# Side-chain variants of a nanobody against quinolinate synthase A

The target is quinolinate synthase A (NadA) from Deinococcus.

Target sequence: MAQTTQRPSRFIPGEVRAVQGDQTQTVPCVRLADLPGAALHRMLDHAGWALTHERSGLAIRALLPTERVGRRLMRRLAGHNFDREQAEIIRDEQLTADVLGHASQLTGEQLYAHNPDGTWTLTF

Starting nanobody, numbered sequentially along the chain: EVQLLESGGGEVQPGGSLRLSCAASGFTFSDYIMSWYRQAPGKQREWVSTIAPSGRTFYAESVKGRFTISRDNAKNTLYLQMSSLRAEDTAVYYCAKTGPLFSRKPEDHRDYWGQGTLVTVKP

Structure prediction before any mutation:
Amino acid sequence: MAQTTQRPSRFIPGEVRAVQGDQTQTVPCVRLADLPGAALHRMLDHAGWALTHERSGLAIRALLPTERVGRRLMRRLAGHNFDREQAEIIRDEQLTADVLGHASQLTGEQLYAHNPDGTWTLTF
Amino acid sequence: EVQLLESGGGEVQPGGSLRLSCAASGFTFSDYIMSWYRQAPGKQREWVSTIAPSGRTFYAESVKGRFTISRDNAKNTLYLQMSSLRAEDTAVYYCAKTGPLFSRKPEDHRDYWGQGTLVTVKP
Repeated sequence: MAQTTQRPSRFIPGEVRAVQGDQTQTVPCVRLADLPGAALHRMLDHAGWALTHERSGLAIRALLPTERVGRRLMRRLAGHNFDREQAEIIRDEQLTADVLGHASQLTGEQLYAHNPDGTWTLTF
Repeated sequence: EVQLLESGGGEVQPGGSLRLSCAASGFTFSDYIMSWYRQAPGKQREWVSTIAPSGRTFYAESVKGRFTISRDNAKNTLYLQMSSLRAEDTAVYYCAKTGPLFSRKPEDHRDYWGQGTLVTVKP
């Protein structure tokens, strides 16, 4: 996408209903105005962050290592509409590829740190 | 059990080409996004390329125009065609499976990794 001169949408604090395992809780989140129907929040019983589909409460992607990674993912997805039924989203192949591709890219860039002893450590 | 086995690494001259393969088993390959990552000595593992079930591809800026990711769903195999190789492409290359979209189980979003295959671009 070509660079624009318009100011980026701000992240908006709020609350979202999140379903994880057998739990359902309303938790603090951030939203992006040009990414309707999705919200980013801290995971319930795990380290990390999840981007959650507001209508269903299900994580679109979880195990995001930091809030910053989650916010970057939201920016890359900006313009997509998650305010639809889950089944419609899954059948939108372009959207599905974008979510998984960008999440893979952003998570891969931040998941592992090289230790002085030559091993790798998962960072979250 | 998810298994990913990379092959096709080796030594190559600058400007040369290699084709990496990743044989996948233990899951319905055609349903999953697949990725290549690489790790050079002393550096963090970095994303190289991703291919969605649809065939849509994504590339790191450093490899665009030189690398081509592809998949053969009938053979459960992921490929990376590398051309115009440079010294900075020297790394262990890893195949990765990305978890599905939408799950109530956090562990379903975990990526799975192969053992890697070494690519060395000689001076």

All structures and binding outcomes described here are computed predictions, not measurements.

## 1. p.Gly99Gln

The CDR3 edit p.Gly99Gln leaves predicted binding essentially unchanged, so the starting nanobody remains the template, the best design so far. Glycine's backbone hydrogen bond to target Arg61 gives way to glutamine contacts with Arg61 and Ala62, including a bond to the Ala62 backbone. The pose shifts and binder Ile33 and Leu101 lose contacts, which may offset the gains.

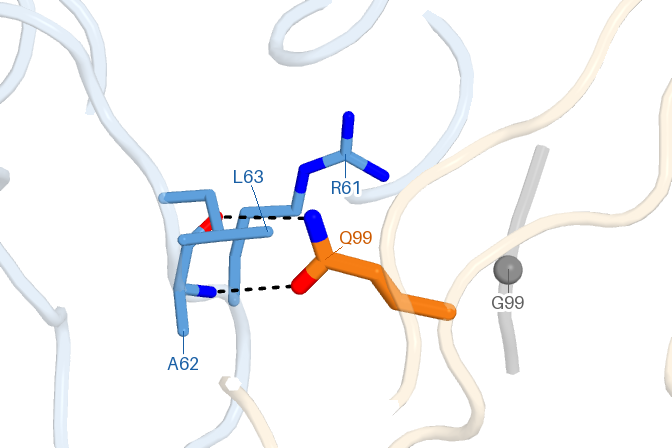
Close-up of p.Gly99Gln, with the old residue gray, the new one orange and target Arg61, Ala62 and Leu63 blue. These views use one predicted model apiece and draw its polar contacts as dashes; the text goes by what most predictions agree on, which may be fewer bonds.

## 2. p.Phe102Arg

With p.Phe102Arg in CDR3, the nanobody is predicted to bind far worse, and the edit is dropped. Phenylalanine nestles among target His53, Ile60, Gln86, Ile89 and Ile90. The variant cannot be placed reliably, so its contacts are unknown, but a charged side chain probably suits this isoleucine-rich pocket poorly.

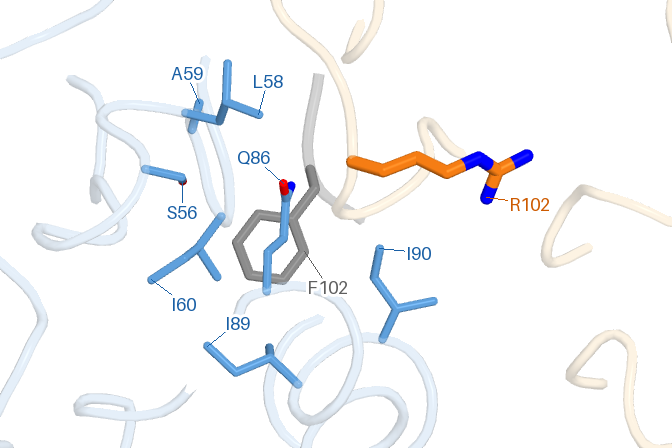
The edit p.Phe102Arg with target residues including Ile60, Gln86, Ile89 and Ile90.

## 3. p.Pro53Leu/p.Phe58Asp

The CDR2 pair p.Pro53Leu/p.Phe58Asp ranks about level with the template and is not kept. Neither residue at position 53 engages the target steadily, while Asp58 meets target Ala97 as phenylalanine does. That contact apparently needs no aromatic ring.

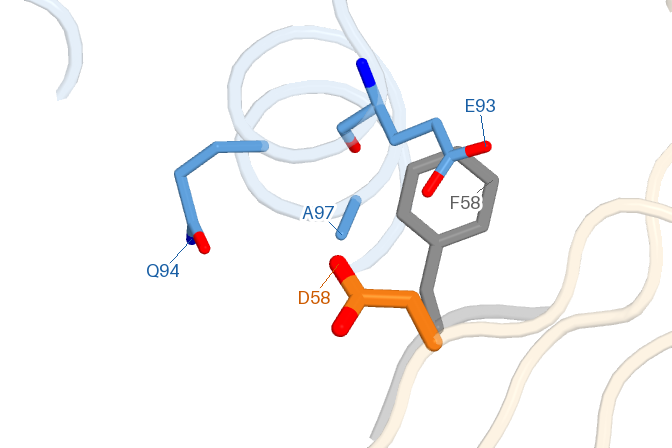
The edit p.Phe58Asp near target Glu93, Gln94 and Ala97, with the old binder superimposed on the new pose.

## 4. p.Ser54Lys/p.Ser103Tyr

For p.Ser54Lys/p.Ser103Tyr, predicted binding is about the same, and the template stands. In CDR2, Lys54 touches target Glu93 without serine's hydrogen bond. In CDR3, Tyr103 lies along target Ala59 to Ala62 and adds a bond to the Ala62 backbone. The pose shifts, however, and binder Phe102 loses its backbone bond to target Ile60, so gains and losses may cancel.

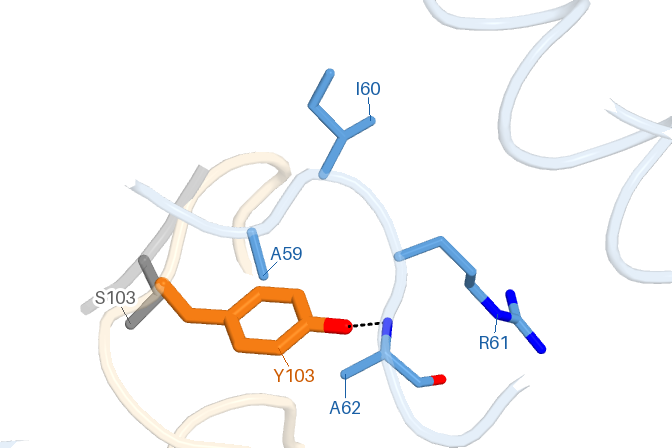
The edit p.Ser103Tyr beside target Ala59, Ile60, Arg61 and Ala62.

## 5. p.Arg104Gln

The CDR3 edit p.Arg104Gln scores on a par with the template and is set aside. Glutamine lacks arginine's side-chain hydrogen bond to target Gly21, but retains the backbone pairing with it and touches target Val19 and Leu58. The positive charge appears dispensable.

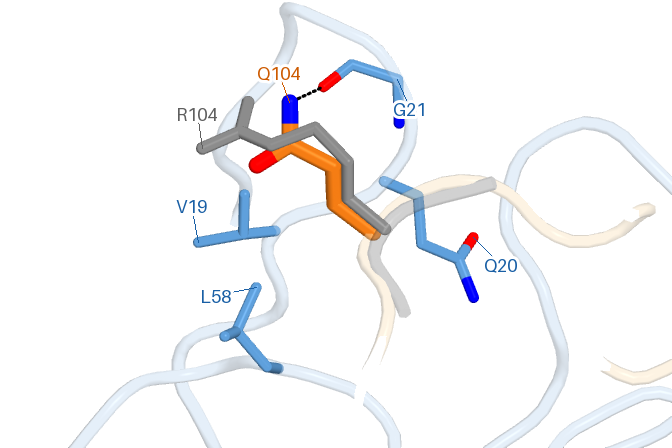
The edit p.Arg104Gln with target Val19, Gln20, Gly21 and Leu58.

## 6. p.Ser54His

After p.Ser54His in CDR2, the ranking hardly moves and the template stays. Histidine rests against target Glu93 but forfeits serine's hydrogen bond, suggesting that another polar residue can do without it.

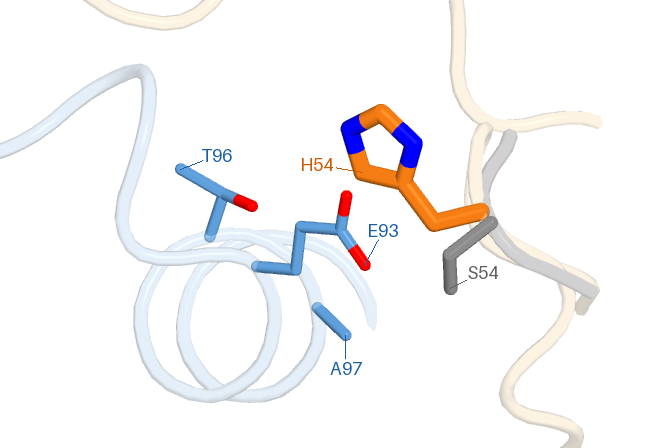
The edit p.Ser54His near target Glu93, Thr96 and Ala97.

## 7. p.Arg104Lys

The p.Arg104Lys variant is predicted to bind about as well as the template and does not replace it. Like glutamine, lysine preserves the contact with target Val19 and the backbone pairing with Gly21 while losing the side-chain bond. The main chain may matter most at this CDR3 position.

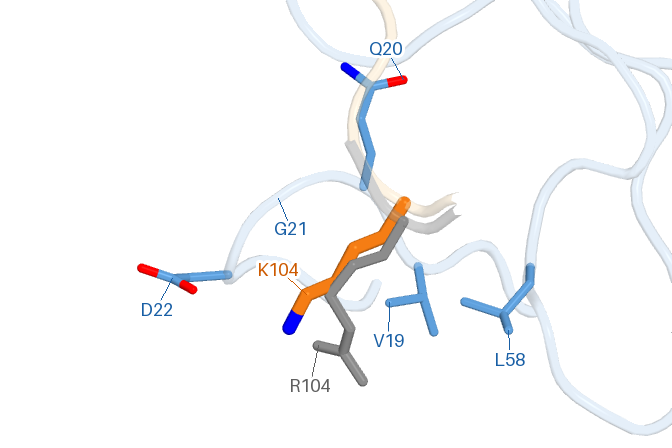
The edit p.Arg104Lys with target Val19 to Asp22 and Leu58.

## 8. p.Phe58Asn

Introducing p.Phe58Asn into CDR2 makes no appreciable difference to predicted binding, and the template is retained. Asparagine reaches target Ala97, as phenylalanine and aspartate do, which points to a permissive position.

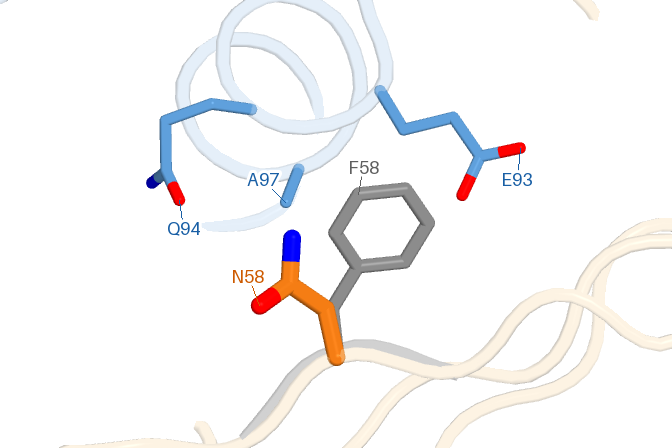
The edit p.Phe58Asn near target Glu93, Gln94 and Ala97, with the old binder overlaid on the new pose.

## 9. p.Thr98His

With p.Thr98His in CDR3, the modelled interface improves greatly, and this variant becomes the template. Threonine only grazes target Arg61, Leu100 and Ser104, whereas histidine lies against Leu100 and hydrogen-bonds to Ser104. Its larger ring plausibly fills a gap, offering a flat face to the leucine and a nitrogen to the hydroxyl. Framework Tyr37 also gains a bond to the backbone of target Gly101 and contact with Gln105.

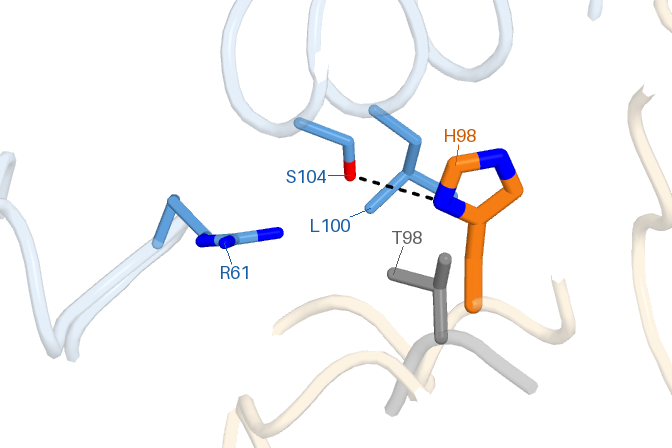
The edit p.Thr98His among target Arg61, Leu100 and Ser104.

## 10. p.Ala52Phe/p.Ser103Tyr

The pair p.Ala52Phe/p.Ser103Tyr ranks far lower than the new template and is discarded. In CDR2, Ala52 scarcely reaches target Glu93, while phenylalanine presses against Glu93, Thr96 and Ala97. In CDR3, Tyr103 again adds contacts around target Ala62. The pose shifts, and framework Tyr37 and Trp47 lose contacts with target Gln105. Added bulk may displace the nanobody, though neither edit is tested alone.

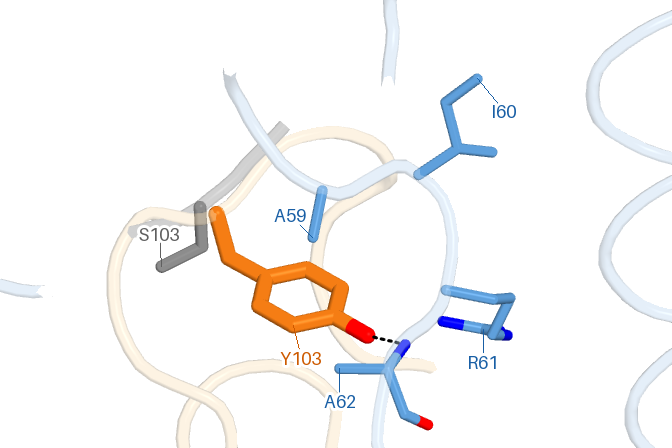
The edit p.Ser103Tyr alongside target Ala59 to Ala62.

## 11. p.Asp111Met

The CDR3 edit p.Asp111Met reduces predicted binding and is not carried forward. Aspartate forms a salt bridge with target Arg61, a hydrogen bond to target Ser104 and, through its backbone, another to Tyr112. Methionine merely leans on the serine, and losing these polar interactions is the likely cost.

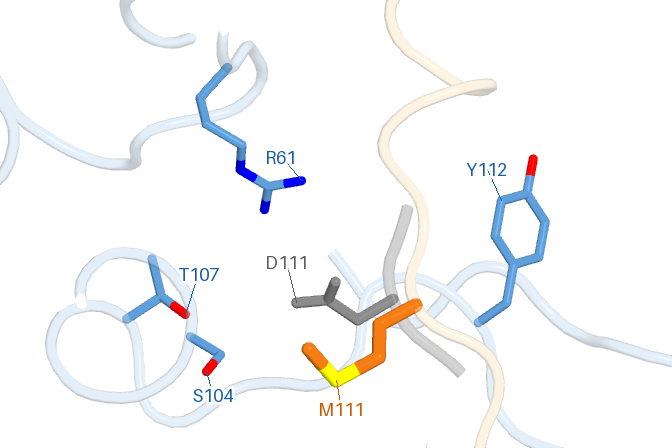
The edit p.Asp111Met with target Arg61, Ser104, Thr107 and Tyr112.

## 12. p.Ser54Ile

The CDR2 variant p.Ser54Ile scores below the template, so serine stays. Isoleucine touches target Glu93 without hydrogen-bonding, and framework contacts with target Gly101 and Gln105 are lost. Histidine and lysine also lack the bond yet are tolerated, albeit on the earlier template. The trouble may therefore be a branched, nonpolar group beside a carboxylate.

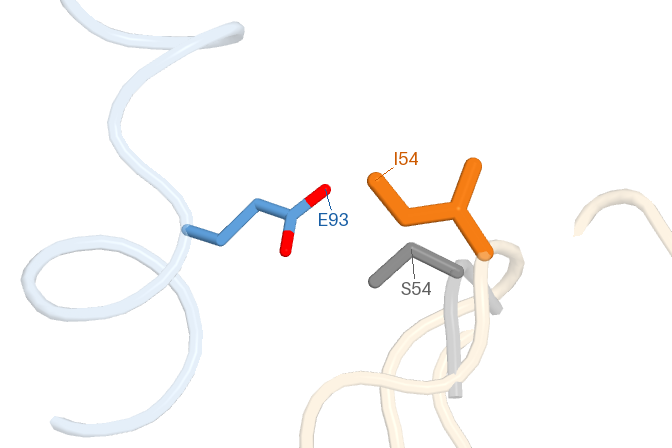
The edit p.Ser54Ile beside target Glu93.

## 13. p.Asp111Trp

With p.Asp111Trp in CDR3, the modelled interface deteriorates sharply, and aspartate is retained. Like methionine, tryptophan contacts target Ser104 but gives up the hydrogen bonds and the salt bridge to target Arg61. Its bulk may explain the heavier penalty, as binder Ile33 and Trp47 also lose contacts.

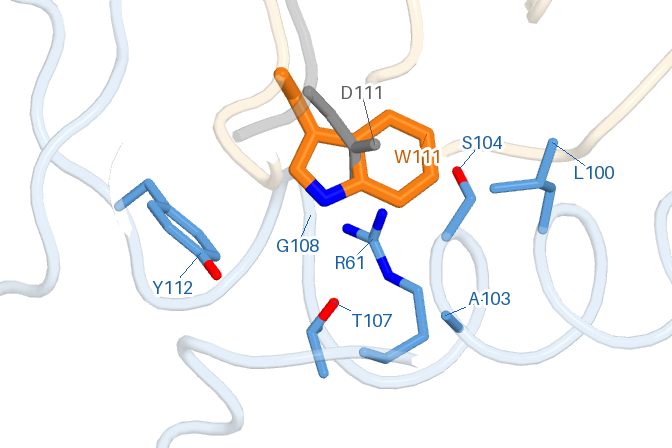
The edit p.Asp111Trp with target residues including Arg61, Leu100, Ser104 and Tyr112.

## 14. p.Ile33Lys

The CDR1 variant p.Ile33Lys is predicted to bind better and becomes the template, with His98 still in place. Lysine preserves isoleucine's contacts with target Thr96 and Leu100, reaches Ala97 and hydrogen-bonds to Thr96. Its methylene chain seems to supply the nonpolar surface this helix favors, while its amine offers the threonine a polar partner.

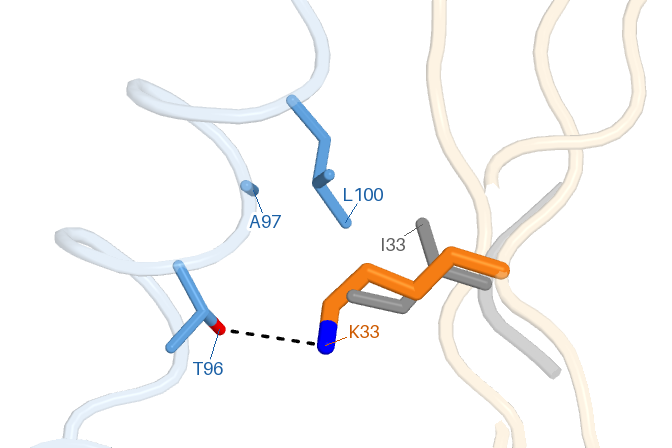
The edit p.Ile33Lys with target Thr96, Ala97 and Leu100.

## 15. p.Pro100Lys/p.Pro106Val

For the CDR3 pair p.Pro100Lys/p.Pro106Val, predicted binding is improved, and both edits join the template. Pro100 has no lasting contact, and Lys100 only brushes target Ile60. Val106 keeps proline's contacts with target Gln20, Met43 and His46 and adds Leu63. Binder Leu101 now meets target Ile60, and binder Arg110 meets Leu63. Replacing the prolines may let the loop settle more closely, but the contributions cannot be separated.

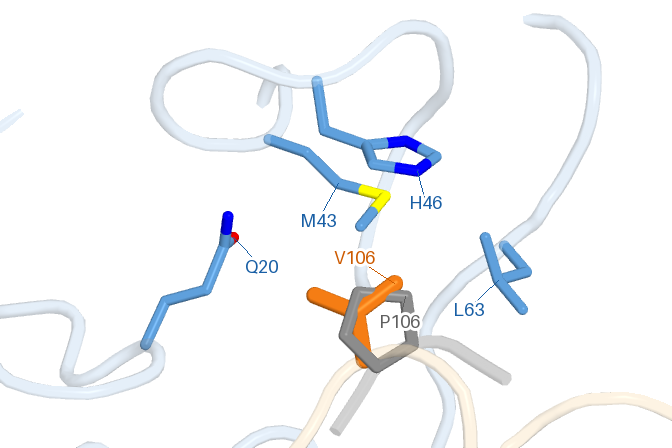
The edit p.Pro106Val among target Gln20, Met43, His46 and Leu63.

## 16. p.Arg110Val

The CDR3 edit p.Arg110Val scores far below the template and is rejected. Arginine lies against target Leu63, which the shorter valine hardly reaches. Binder His109 also loses Leu63, and Phe102 loses its backbone bond to target Ile60. The direct contact seems too modest to explain so large a drop, and altered loop shape may contribute.

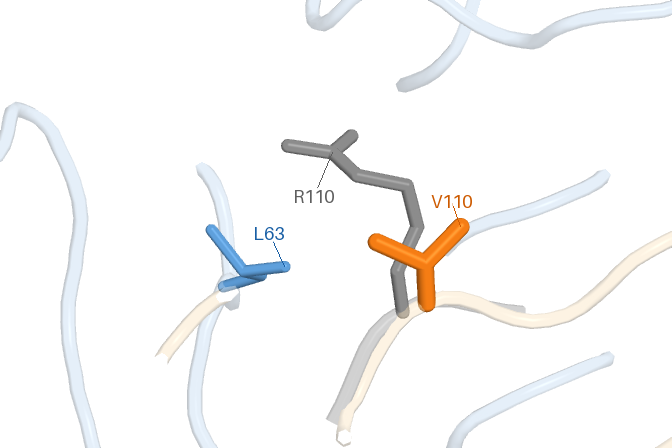
The edit p.Arg110Val beside target Leu63.

## 17. p.Arg56His

With p.Arg56His in CDR2, predicted binding is practically unchanged, and the template stands. Histidine retains arginine's contact with target Glu93 and adds a hydrogen bond to it. The contacts do not explain why this brings no benefit.

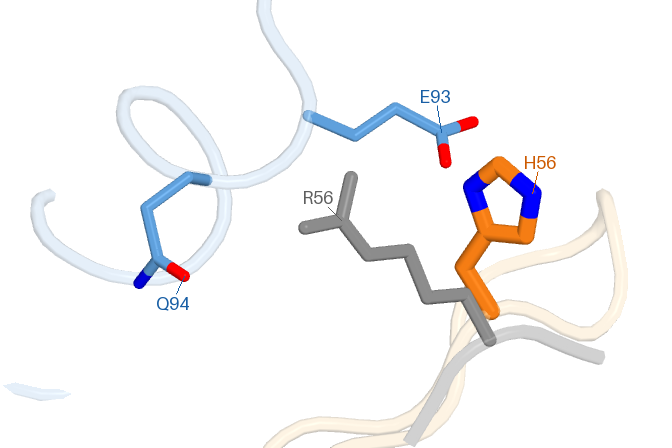
The edit p.Arg56His near target Glu93 and Gln94.

## What the predictions favor

The best design comes from trial 15 and carries p.Ile33Lys/p.Thr98His/p.Pro100Lys/p.Pro106Val. It ranks far higher than the starting nanobody, and its interface is predicted with confidence.

Final sequence: EVQLLESGGGEVQPGGSLRLSCAASGFTFSDYKMSWYRQAPGKQREWVSTIAPSGRTFYAESVKGRFTISRDNAKNTLYLQMSSLRAEDTAVYYCAKHGKLFSRKVEDHRDYWGQGTLVTVKP

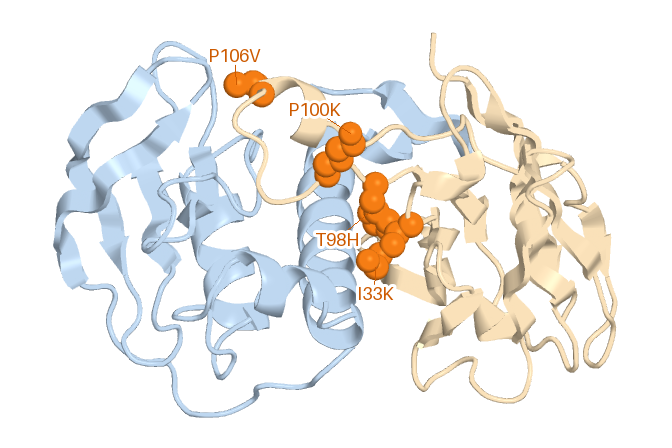
The final complex, with the target pale blue, the binder pale orange and side chains that differ from the start as orange spheres.

Along the target helix from Thr96 to Ser104, the predictions favor binder side chains that combine close packing with a hydrogen bond, above all His98 and also Lys33. They favor aromatic Phe102 in the isoleucine-rich pocket and acidic Asp111 opposite target Arg61. Around target Leu63, they prefer the long Arg110 and the nonpolar Val106, the latter tested only with Lys100.

Binder positions 56, 58 and 104 tolerate the replacements tried, while position 54 appears best kept polar. The changes to avoid are arginine at 102, large nonpolar residues at 111, valine at 110, isoleucine at 54, and aromatic bulk at 52 and 103 together. In this series, extra local contacts bring no predicted gain when the pose shifts along with them.